Side-chain replacements in a minibinder against a DUF1508 domain-containing protein

The starting design was a helical minibinder of 70 residues that lay across the strands and adjoining loops of its target, a DUF1508 domain-containing protein. All complexes described here were computed models, and the binding outcomes were predicted from them rather than measured.

Target sequence: MAGKFELKKSPSGKFMFNLKAGNGQIILTSQMYATKASAANGIESVRKNSQDDSRFDRKVAKNGEPFFSLTSSNGQNIGKSESYSSASAMENGVASVKKNAPDAPVADNT

Starting binder sequence: DDEDDDFDYAAFEDQEGDFYGEEVRDAMRIIRRRNPRARMSREQLRRRAYRLLRRFLRGEDADAALRRIQ

Computed backbone of the complex, before any changes:
Amino acid sequence: MAGKFELKKSPSGKFMFNLKAGNGQIILTSQMYATKASAANGIESVRKNSQDDSRFDRKVAKNGEPFFSLTSSNGQNIGKSESYSSASAMENGVASVKKNAPDAPVADNT
Amino acid sequence: DDEDDDFDYAAFEDQEGDFYGEEVRDAMRIIRRRNPRARMSREQLRRRAYRLLRRFLRGEDADAALRRIQ
Repeated sequence: MAGKFELKKSPSGKFMFNLKAGNGQIILTSQMYATKASAANGIESVRKNSQDDSRFDRKVAKNGEPFFSLTSSNGQNIGKSESYSSASAMENGVASVKKNAPDAPVADNT
Repeated sequence: DDEDDDFDYAAFEDQEGDFYGEEVRDAMRIIRRRNPRARMSREQLRRRAYRLLRRFLRGEDADAALRRIQ
């Protein structure tokens, strides 16, 4: 099954997207955007920046769980992952984003 | 509800708070406006906003998530 971006409207009426892997797992969740056009541009930014490993910022939350964020070339944070149980699981998540982001279709659920 | 009983607000705030701070504040405003007579402390209101955001981020529709966090 192919991965996909899902474009959604937040509880406050802002726009955001997530990237799902083929198994339906959410592997990246975007920031909130004021407009749908901005969210769509964010999707294109994820496709481009996910191909550059240096754009993944690998972090550890206070509870010790690793996670990552993805940044654009201007340093803007464009998405983040869920928390993982291990660094190895986190790196599998990074690989999944790299695999799925370039060609994943967009489902507009707004 | 039972899912919300194991919700770790400190971990959620650490991981999501900086990233979604504006959405949490907006959600607090929405929840207050929908419940004008409720005597919720700022902390109770913030906890409800975090529950709303968590449900939404985990895949619930925004309107359904709003109904769930009464």

Helix 2 of the binder supplied most of the interface. At one end, its Asp14, Gln15 and Glu16 met target Ala61, Lys62, Lys80 and Ser83. In the middle, its Phe19 and Tyr20 covered the surface around target Ser30 and Gln31. Further along, its Glu23, Asp26 and Ile30 faced the target turn running from Ser10 to Lys14. From helices 3 and 4, binder Leu52, Phe56 and Ala62 gathered around target Pro11 in that turn. Each variant was made from the best design so far, the incumbent, and compared with it.

1. The replacement p.Arg58Asn changed a helix 3 arginine that only grazed target Ile26. Predicted affinity was essentially unchanged, and the starting design remained the incumbent. The asparagine grazed the same residue, suggesting that neither side chain contributed much at this edge.

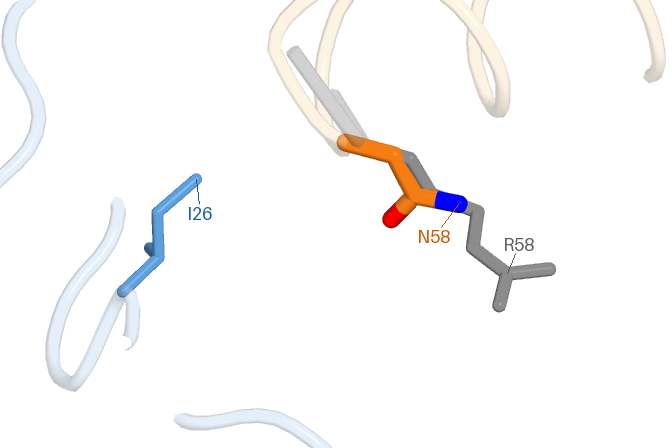
Binder p.Arg58Asn is shown with the old side chain in gray, the new one in orange and target Ile26 in blue. Throughout, dashed lines are the polar contacts of just the one model drawn; the discussion ignores those that don't recur across predictions.

2. This variant combined p.Asp14Glu and p.Asp18Glu in helix 2. Binder Asp14 rested against target Lys62 and hydrogen-bonded to its backbone, while Asp18 had no stable partner. The pair was about level by the score and was not kept. Glu14 preserved those contacts and also reached target Ala61, whereas Glu18 stayed unengaged. Lengthening the acids apparently offered little.

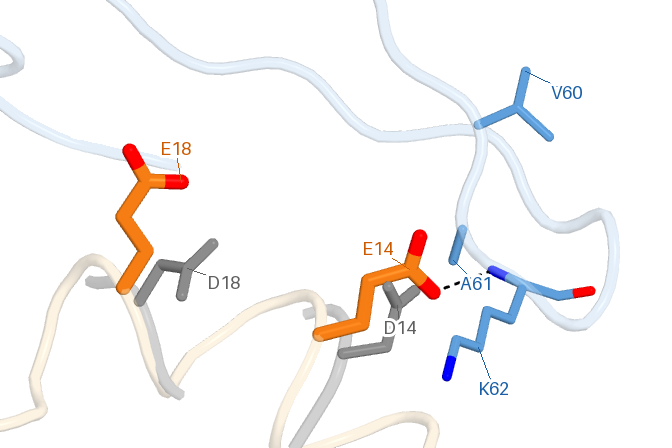
Binder p.Asp14Glu and p.Asp18Glu are shown with target Val60, Ala61 and Lys62.

3. Next came p.Glu16Tyr and p.Ala27Leu. Binder Glu16 formed a salt bridge with target Lys80, and Ala27 made no lasting contact. The variant was a better predicted binder and became the incumbent. Tyr16 lay against target Lys80 and hydrogen-bonded to the backbone of Ser81, while binder Leu27 reached target Pro11. Nearby, binder Gln15 exchanged its contact with target Ala61 for Phe67 and made a backbone hydrogen bond to Lys80, and binder Ala11 met target Asn63. A ring along a lysine chain and a leucine against a proline could each bury nonpolar surface, so neither replacement could be credited alone.

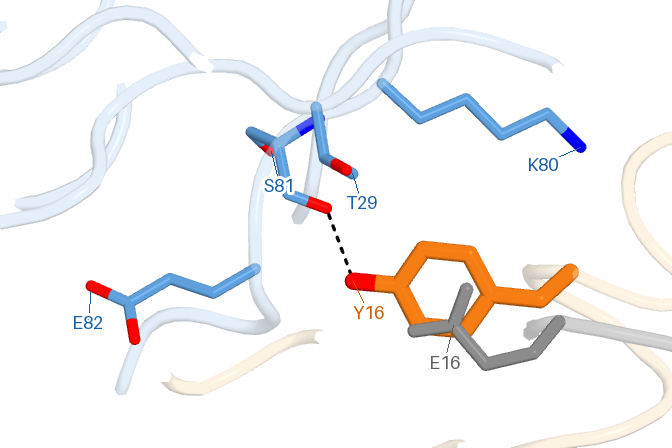
Binder p.Glu16Tyr is shown with target Thr29, Lys80, Ser81 and Glu82.

4. The replacement p.Asp18Glu was tried alone, in an incumbent whose Asp18 now formed a salt bridge with target Lys80. Predicted binding hardly moved, and the aspartate stayed. Glu18 made no stable contact, and binder Tyr20 lost a hydrogen bond to target Thr29. Both interactions seemed dispensable in this background.

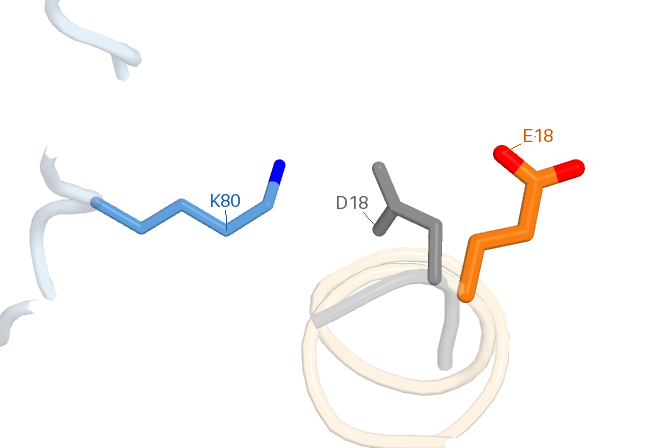
Binder p.Asp18Glu is shown with target Lys80.

5. In p.Gln15Met, the outgoing glutamine touched target Phe67 and hydrogen-bonded to Ser83 and the backbone of Ser81. The replacement was predicted to strengthen binding and was carried forward. Met15 settled among target Ala61, Phe67, Glu82 and Ser83, keeping the main-chain hydrogen bond to Lys80, although binder Ala11 left target Asn63. A flexible, nonpolar side chain probably filled this partly hydrophobic patch well enough to outweigh the lost hydrogen bonds.

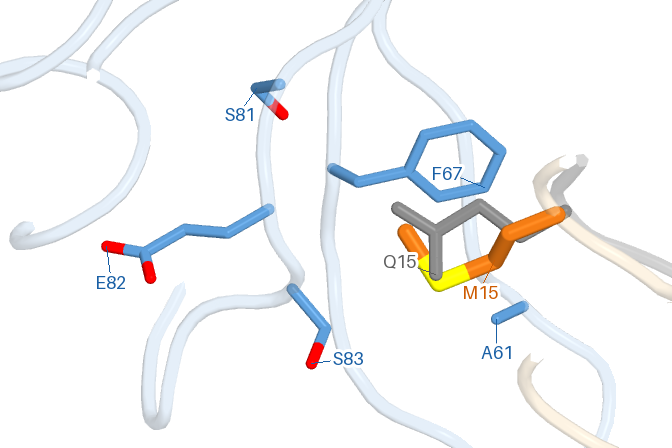
Binder p.Gln15Met is shown with target Ala61, Phe67, Ser81, Glu82 and Ser83.

6. The replacements p.Tyr20Val and p.Ile30His came together. Binder Tyr20 covered target Ser30, Gln31 and Met32, hydrogen-bonding to Thr29 and the Ser30 backbone, and binder Ile30 leaned on target Ser12. Predicted affinity was lower, so the incumbent stood. Val20 merely brushed target Met32 and His30 found no steady partner, though binder Ala11 and Glu23 gained contact with target Asn63 and Ser12, respectively. Valine was probably too short to stand in for tyrosine, but the histidine may have shared the cost.

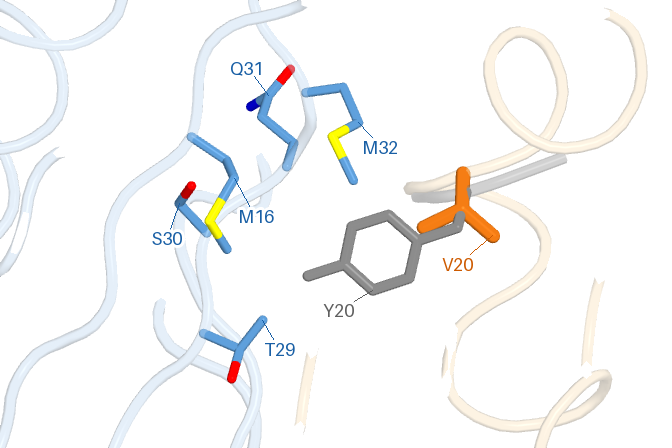
Binder p.Tyr20Val is shown with target Met16, Thr29, Ser30, Gln31 and Met32.

7. The replacement p.Asp18Glu returned, now alongside binder Met15, with Asp18 still bridging to target Lys80. This variant was inferior by the score and was dropped. The salt bridge disappeared, along with the contacts of binder Met15 with target Ala61, of Tyr16 with the target Ser81 backbone, and the packing of Tyr20 against target Ser30. Since the bridge had been expendable before, the disturbance of these neighbours may have made the difference.

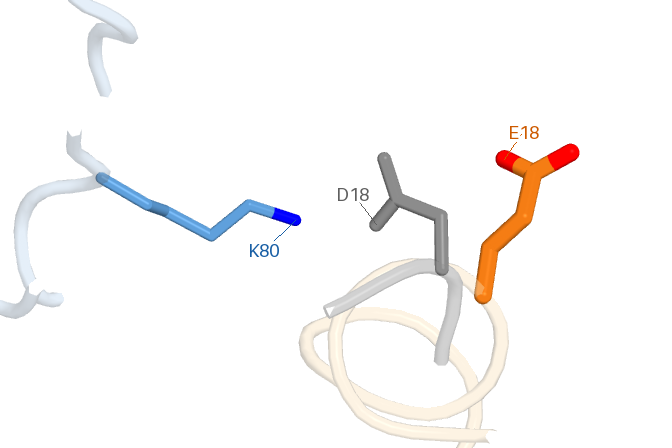
Binder p.Asp18Glu is drawn beside target Lys80.

8. This variant paired p.Tyr20Leu with p.Gly59Ile. The tyrosine spanned target Thr29 to Met32, while the glycine, in a binder loop, lightly touched target Lys8. The result was a far poorer predicted binder and was discarded. Leu20 held only target Met32, Ile59 made no stable contact, and binder Leu52 came away from target Pro11. Like valine, leucine lacked the ring and hydroxyl that seemed to suit this site. A branched residue in place of glycine may also have strained the loop.

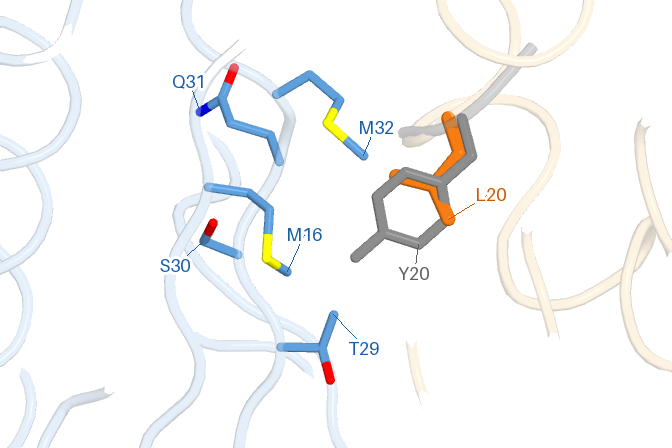
Binder p.Tyr20Leu is shown with target Met16, Thr29, Ser30, Gln31 and Met32.

9. The next replacements were p.Phe19Gln and p.Ala38Arg. Binder Phe19 lay across target Ser30, Gln31, Asn77, Gly79 and Lys80, whereas the binder's loop residue Ala38 had no regular partner. Together they were predicted to weaken binding and were not retained. Gln19 hydrogen-bonded to the backbones of target Thr29 and Ser30 and touched Gln31 and Lys80, but no longer covered Asn77 or Gly79. Binder Arg38 stayed unengaged. The new polar bonds probably failed to repay the loss of a broad aromatic face, although the arginine's effect was not separated.

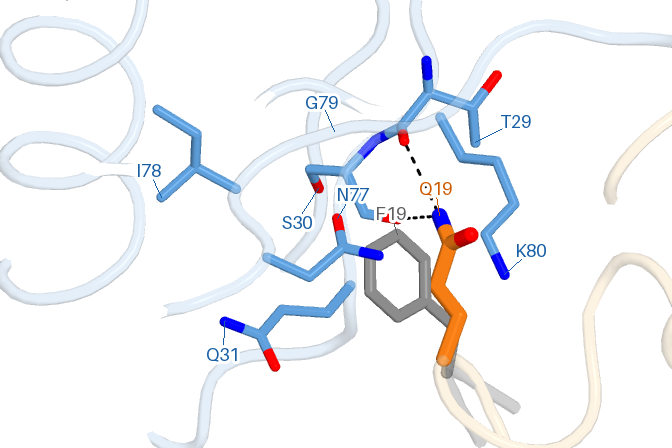
Binder p.Phe19Gln is shown with target Thr29 to Gln31 and Asn77 to Lys80.

10. In helix 4, p.Ile69Val shortened a residue with no persistent target contact. Predicted affinity stayed about the same, as did the incumbent's standing. The valine was also clear of the interface, which probably explained why losing a methyl group mattered so little.

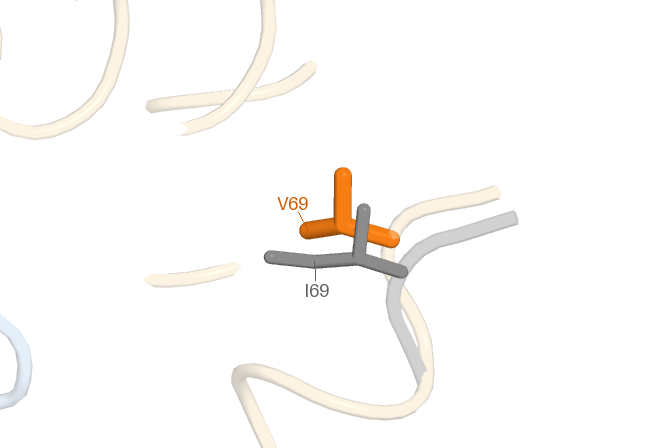
Binder p.Ile69Val is shown with no target residue near enough to draw.

11. The replacement p.Glu23Met changed a glutamate that hydrogen-bonded to target Ser10 and Ser12, including the latter's backbone, formed a salt bridge with Lys14 and touched Met32. Predicted affinity was far lower, and the glutamate was kept. Met23 touched only target Pro11. Target Lys14 switched its remaining salt bridge from binder Asp26 to Glu22, and binder Tyr20 and Leu52 lost packing against target Ser30 and Pro11, respectively, though binder Ala11 regained target Asn63. The carboxylate apparently anchored this polar turn in a way methionine could not.

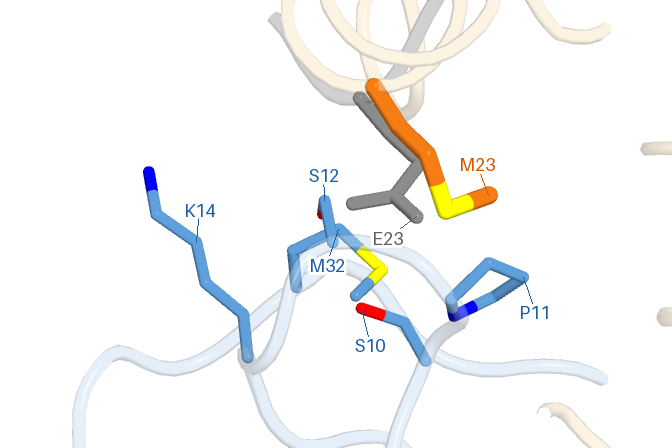
Binder p.Glu23Met is shown with target Ser10, Pro11, Ser12, Lys14 and Met32.

12. Here p.Glu23Leu, at that same glutamate, accompanied p.Arg58Ala, at an arginine now without a steady contact. The variant was far inferior by the score and was set aside. Leu23 rested against target Ser10 and Ser12 without hydrogen bonds, Ala58 skimmed target Ile26, and the surrounding contacts shifted as they had with methionine. That resemblance pointed to the missing carboxylate as the likely cause: covering polar groups without offering them partners is usually costly.

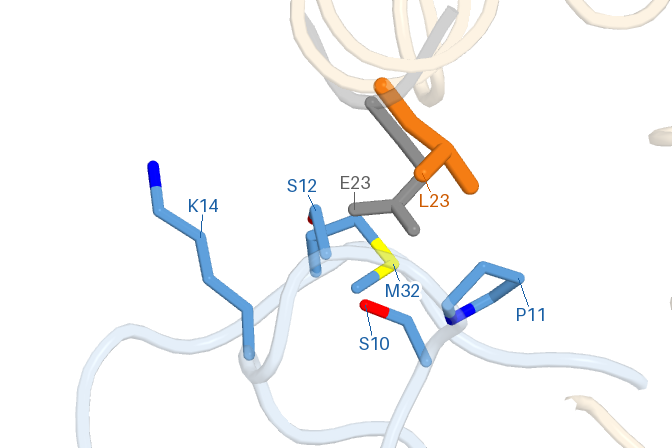
Binder p.Glu23Leu is shown with target Ser10, Pro11, Ser12, Lys14 and Met32.

13. This variant carried p.Tyr16Trp and p.Glu22Asp. The tyrosine contacted target Lys80 and the Ser81 backbone, and the glutamate lay against target Lys14. It was a comparable predicted binder and was not adopted. Trp16 spread over target Thr29, Lys80 and Ser81 without the hydrogen bond, while Asp22 scarcely reached target Lys14. Binder Met15 left target Ser83, and binder Tyr20 loosened its hold on target Thr29 and Ser30. The larger ring's extra coverage may have offset these losses.

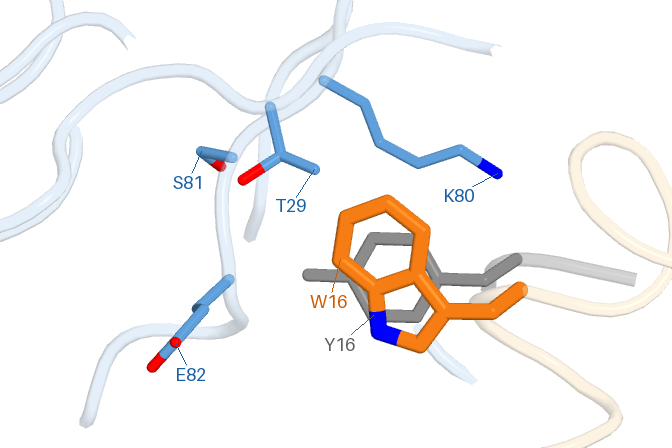
Binder p.Tyr16Trp is shown with target Thr29, Lys80, Ser81 and Glu82.

14. The pair p.Ile30Asn and p.Gly59Asp changed the isoleucine on target Ser12 and the glycine beside target Lys8. It was predicted to weaken binding greatly and was rejected. Asn30 had no stable contact, and Asp59 formed salt bridges with target Lys8 and Lys20 but sat near the like charge of target Glu6. Binder Tyr20 lost its bond to target Thr29 and its packing against Ser30, and binder Leu52 left target Pro11. That last loss had also accompanied Ile59, hinting that the loop needed glycine, though neither position 30 nor 59 was ever changed alone.

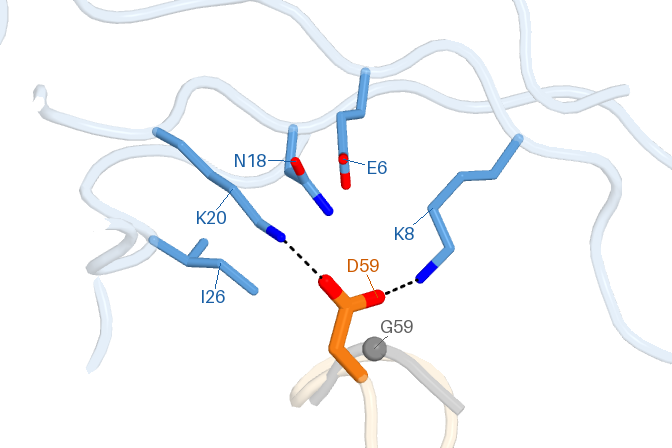
Binder p.Gly59Asp is shown with target Glu6, Lys8, Asn18, Lys20 and Ile26.

15. Next were p.Asp18Leu and p.Leu57Phe. The aspartate paired with target Lys80, and the helix 3 leucine made glancing contact with target Met16, Ile26 and Thr29. The variant was a poorer predicted binder and went no further. Phe57 pressed against target Thr29 and Met32, but Leu18 was unengaged, and hydrogen bonds vanished between binder Tyr16, Tyr20 and Phe56 and target Ser81, Thr29 and Lys8, respectively. Crowding by the new ring, disturbance around position 18, or both could have been responsible.

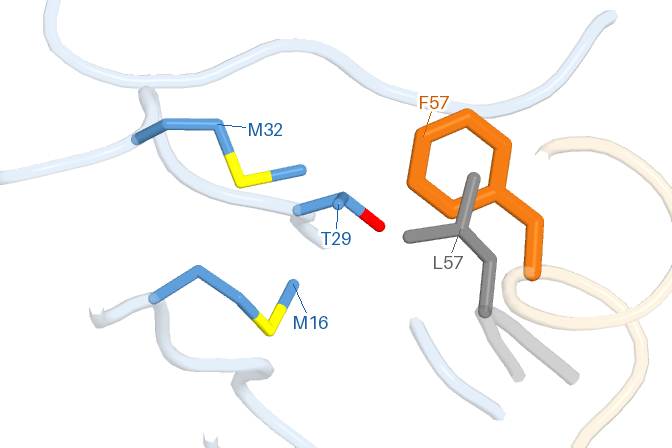
Binder p.Leu57Phe is shown with target Met16, Thr29 and Met32.

16. The replacements p.Phe19Trp and p.Arg58Ile changed the ring spanning target Ser30, Gln31, Asn77, Gly79 and Lys80, and the unengaged arginine. Predicted affinity was lower, and neither was kept. Trp19 touched the same residues and Ile58 grazed target Ile26, while binder Tyr20 lost its hydrogen bond to target Thr29. That loss had been tolerated elsewhere, so the contacts did not clearly explain the result.

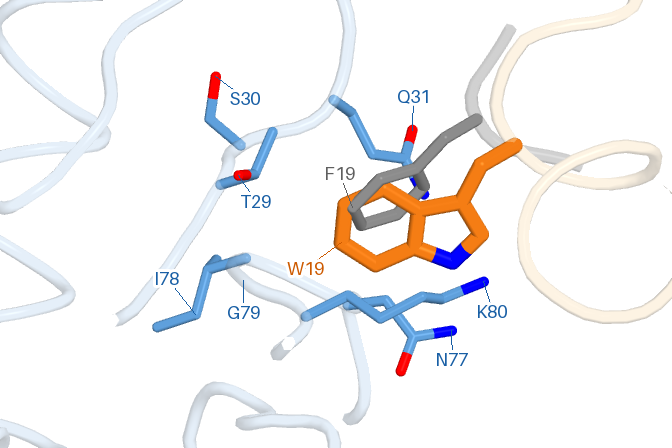
Binder p.Phe19Trp is shown with target Thr29 to Gln31 and Asn77 to Lys80.

17. This variant joined p.Glu22Arg with p.Leu66Trp. The glutamate lay against target Lys14, and the helix 4 leucine against target Pro11. It was superior by the score and became the incumbent. Trp66 both covered target Pro11 and hydrogen-bonded to its backbone, while Arg22 hardly touched target Lys14. Binder Leu27 also reached target Ser12, and the backbone of binder Glu60 bonded to target Lys8. An indole offers a flat face for proline and a donor for its carbonyl, a plausible source of the gain, although the charge reversal may also have contributed.

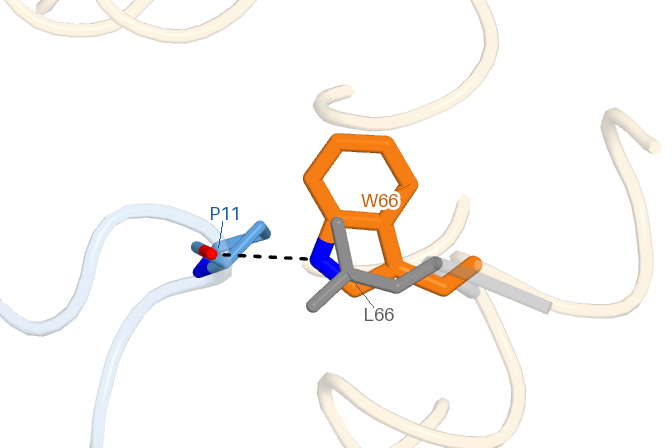
Binder p.Leu66Trp is shown with target Pro11.

The best design overall was variant 17, carrying p.Gln15Met, p.Glu16Tyr, p.Glu22Arg, p.Ala27Leu and p.Leu66Trp. It was a far better predicted binder than the starting design, and its interface was modelled with confidence.

Final binder sequence: DDEDDDFDYAAFEDMYGDFYGREVRDLMRIIRRRNPRARMSREQLRRRAYRLLRRFLRGEDADAAWRRIQ

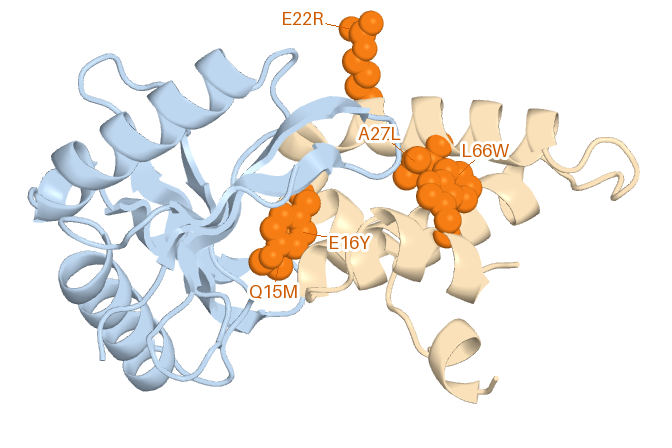
The whole final complex is shown with the target in pale blue, the binder in pale orange and the side chains that differ from the start as orange spheres.

Against this target, the predictions favored a polar anchor flanked by well-fitted hydrophobic and aromatic side chains. The clearest preferences were glutamate at binder position 23, facing target Ser10, Ser12 and Lys14, and methionine at 15, against target Ala61 and Phe67. Paired replacements also supported phenylalanine at 19 and tyrosine at 20 over target Ser30 and Gln31, and tyrosine or tryptophan at 16 along target Lys80, with binder Asp18 beside it. Around target Pro11, the favored arrangement added binder Leu27 and Trp66 to Leu52, Phe56 and Ala62.

The predictions disfavored nonpolar residues at binder position 23 and, less certainly, aliphatic residues at 20, glutamine or tryptophan at 19, and replacement of Ile30 or Gly59. New salt bridges or hydrogen bonds did not by themselves raise predicted affinity when established packing was lost along the way.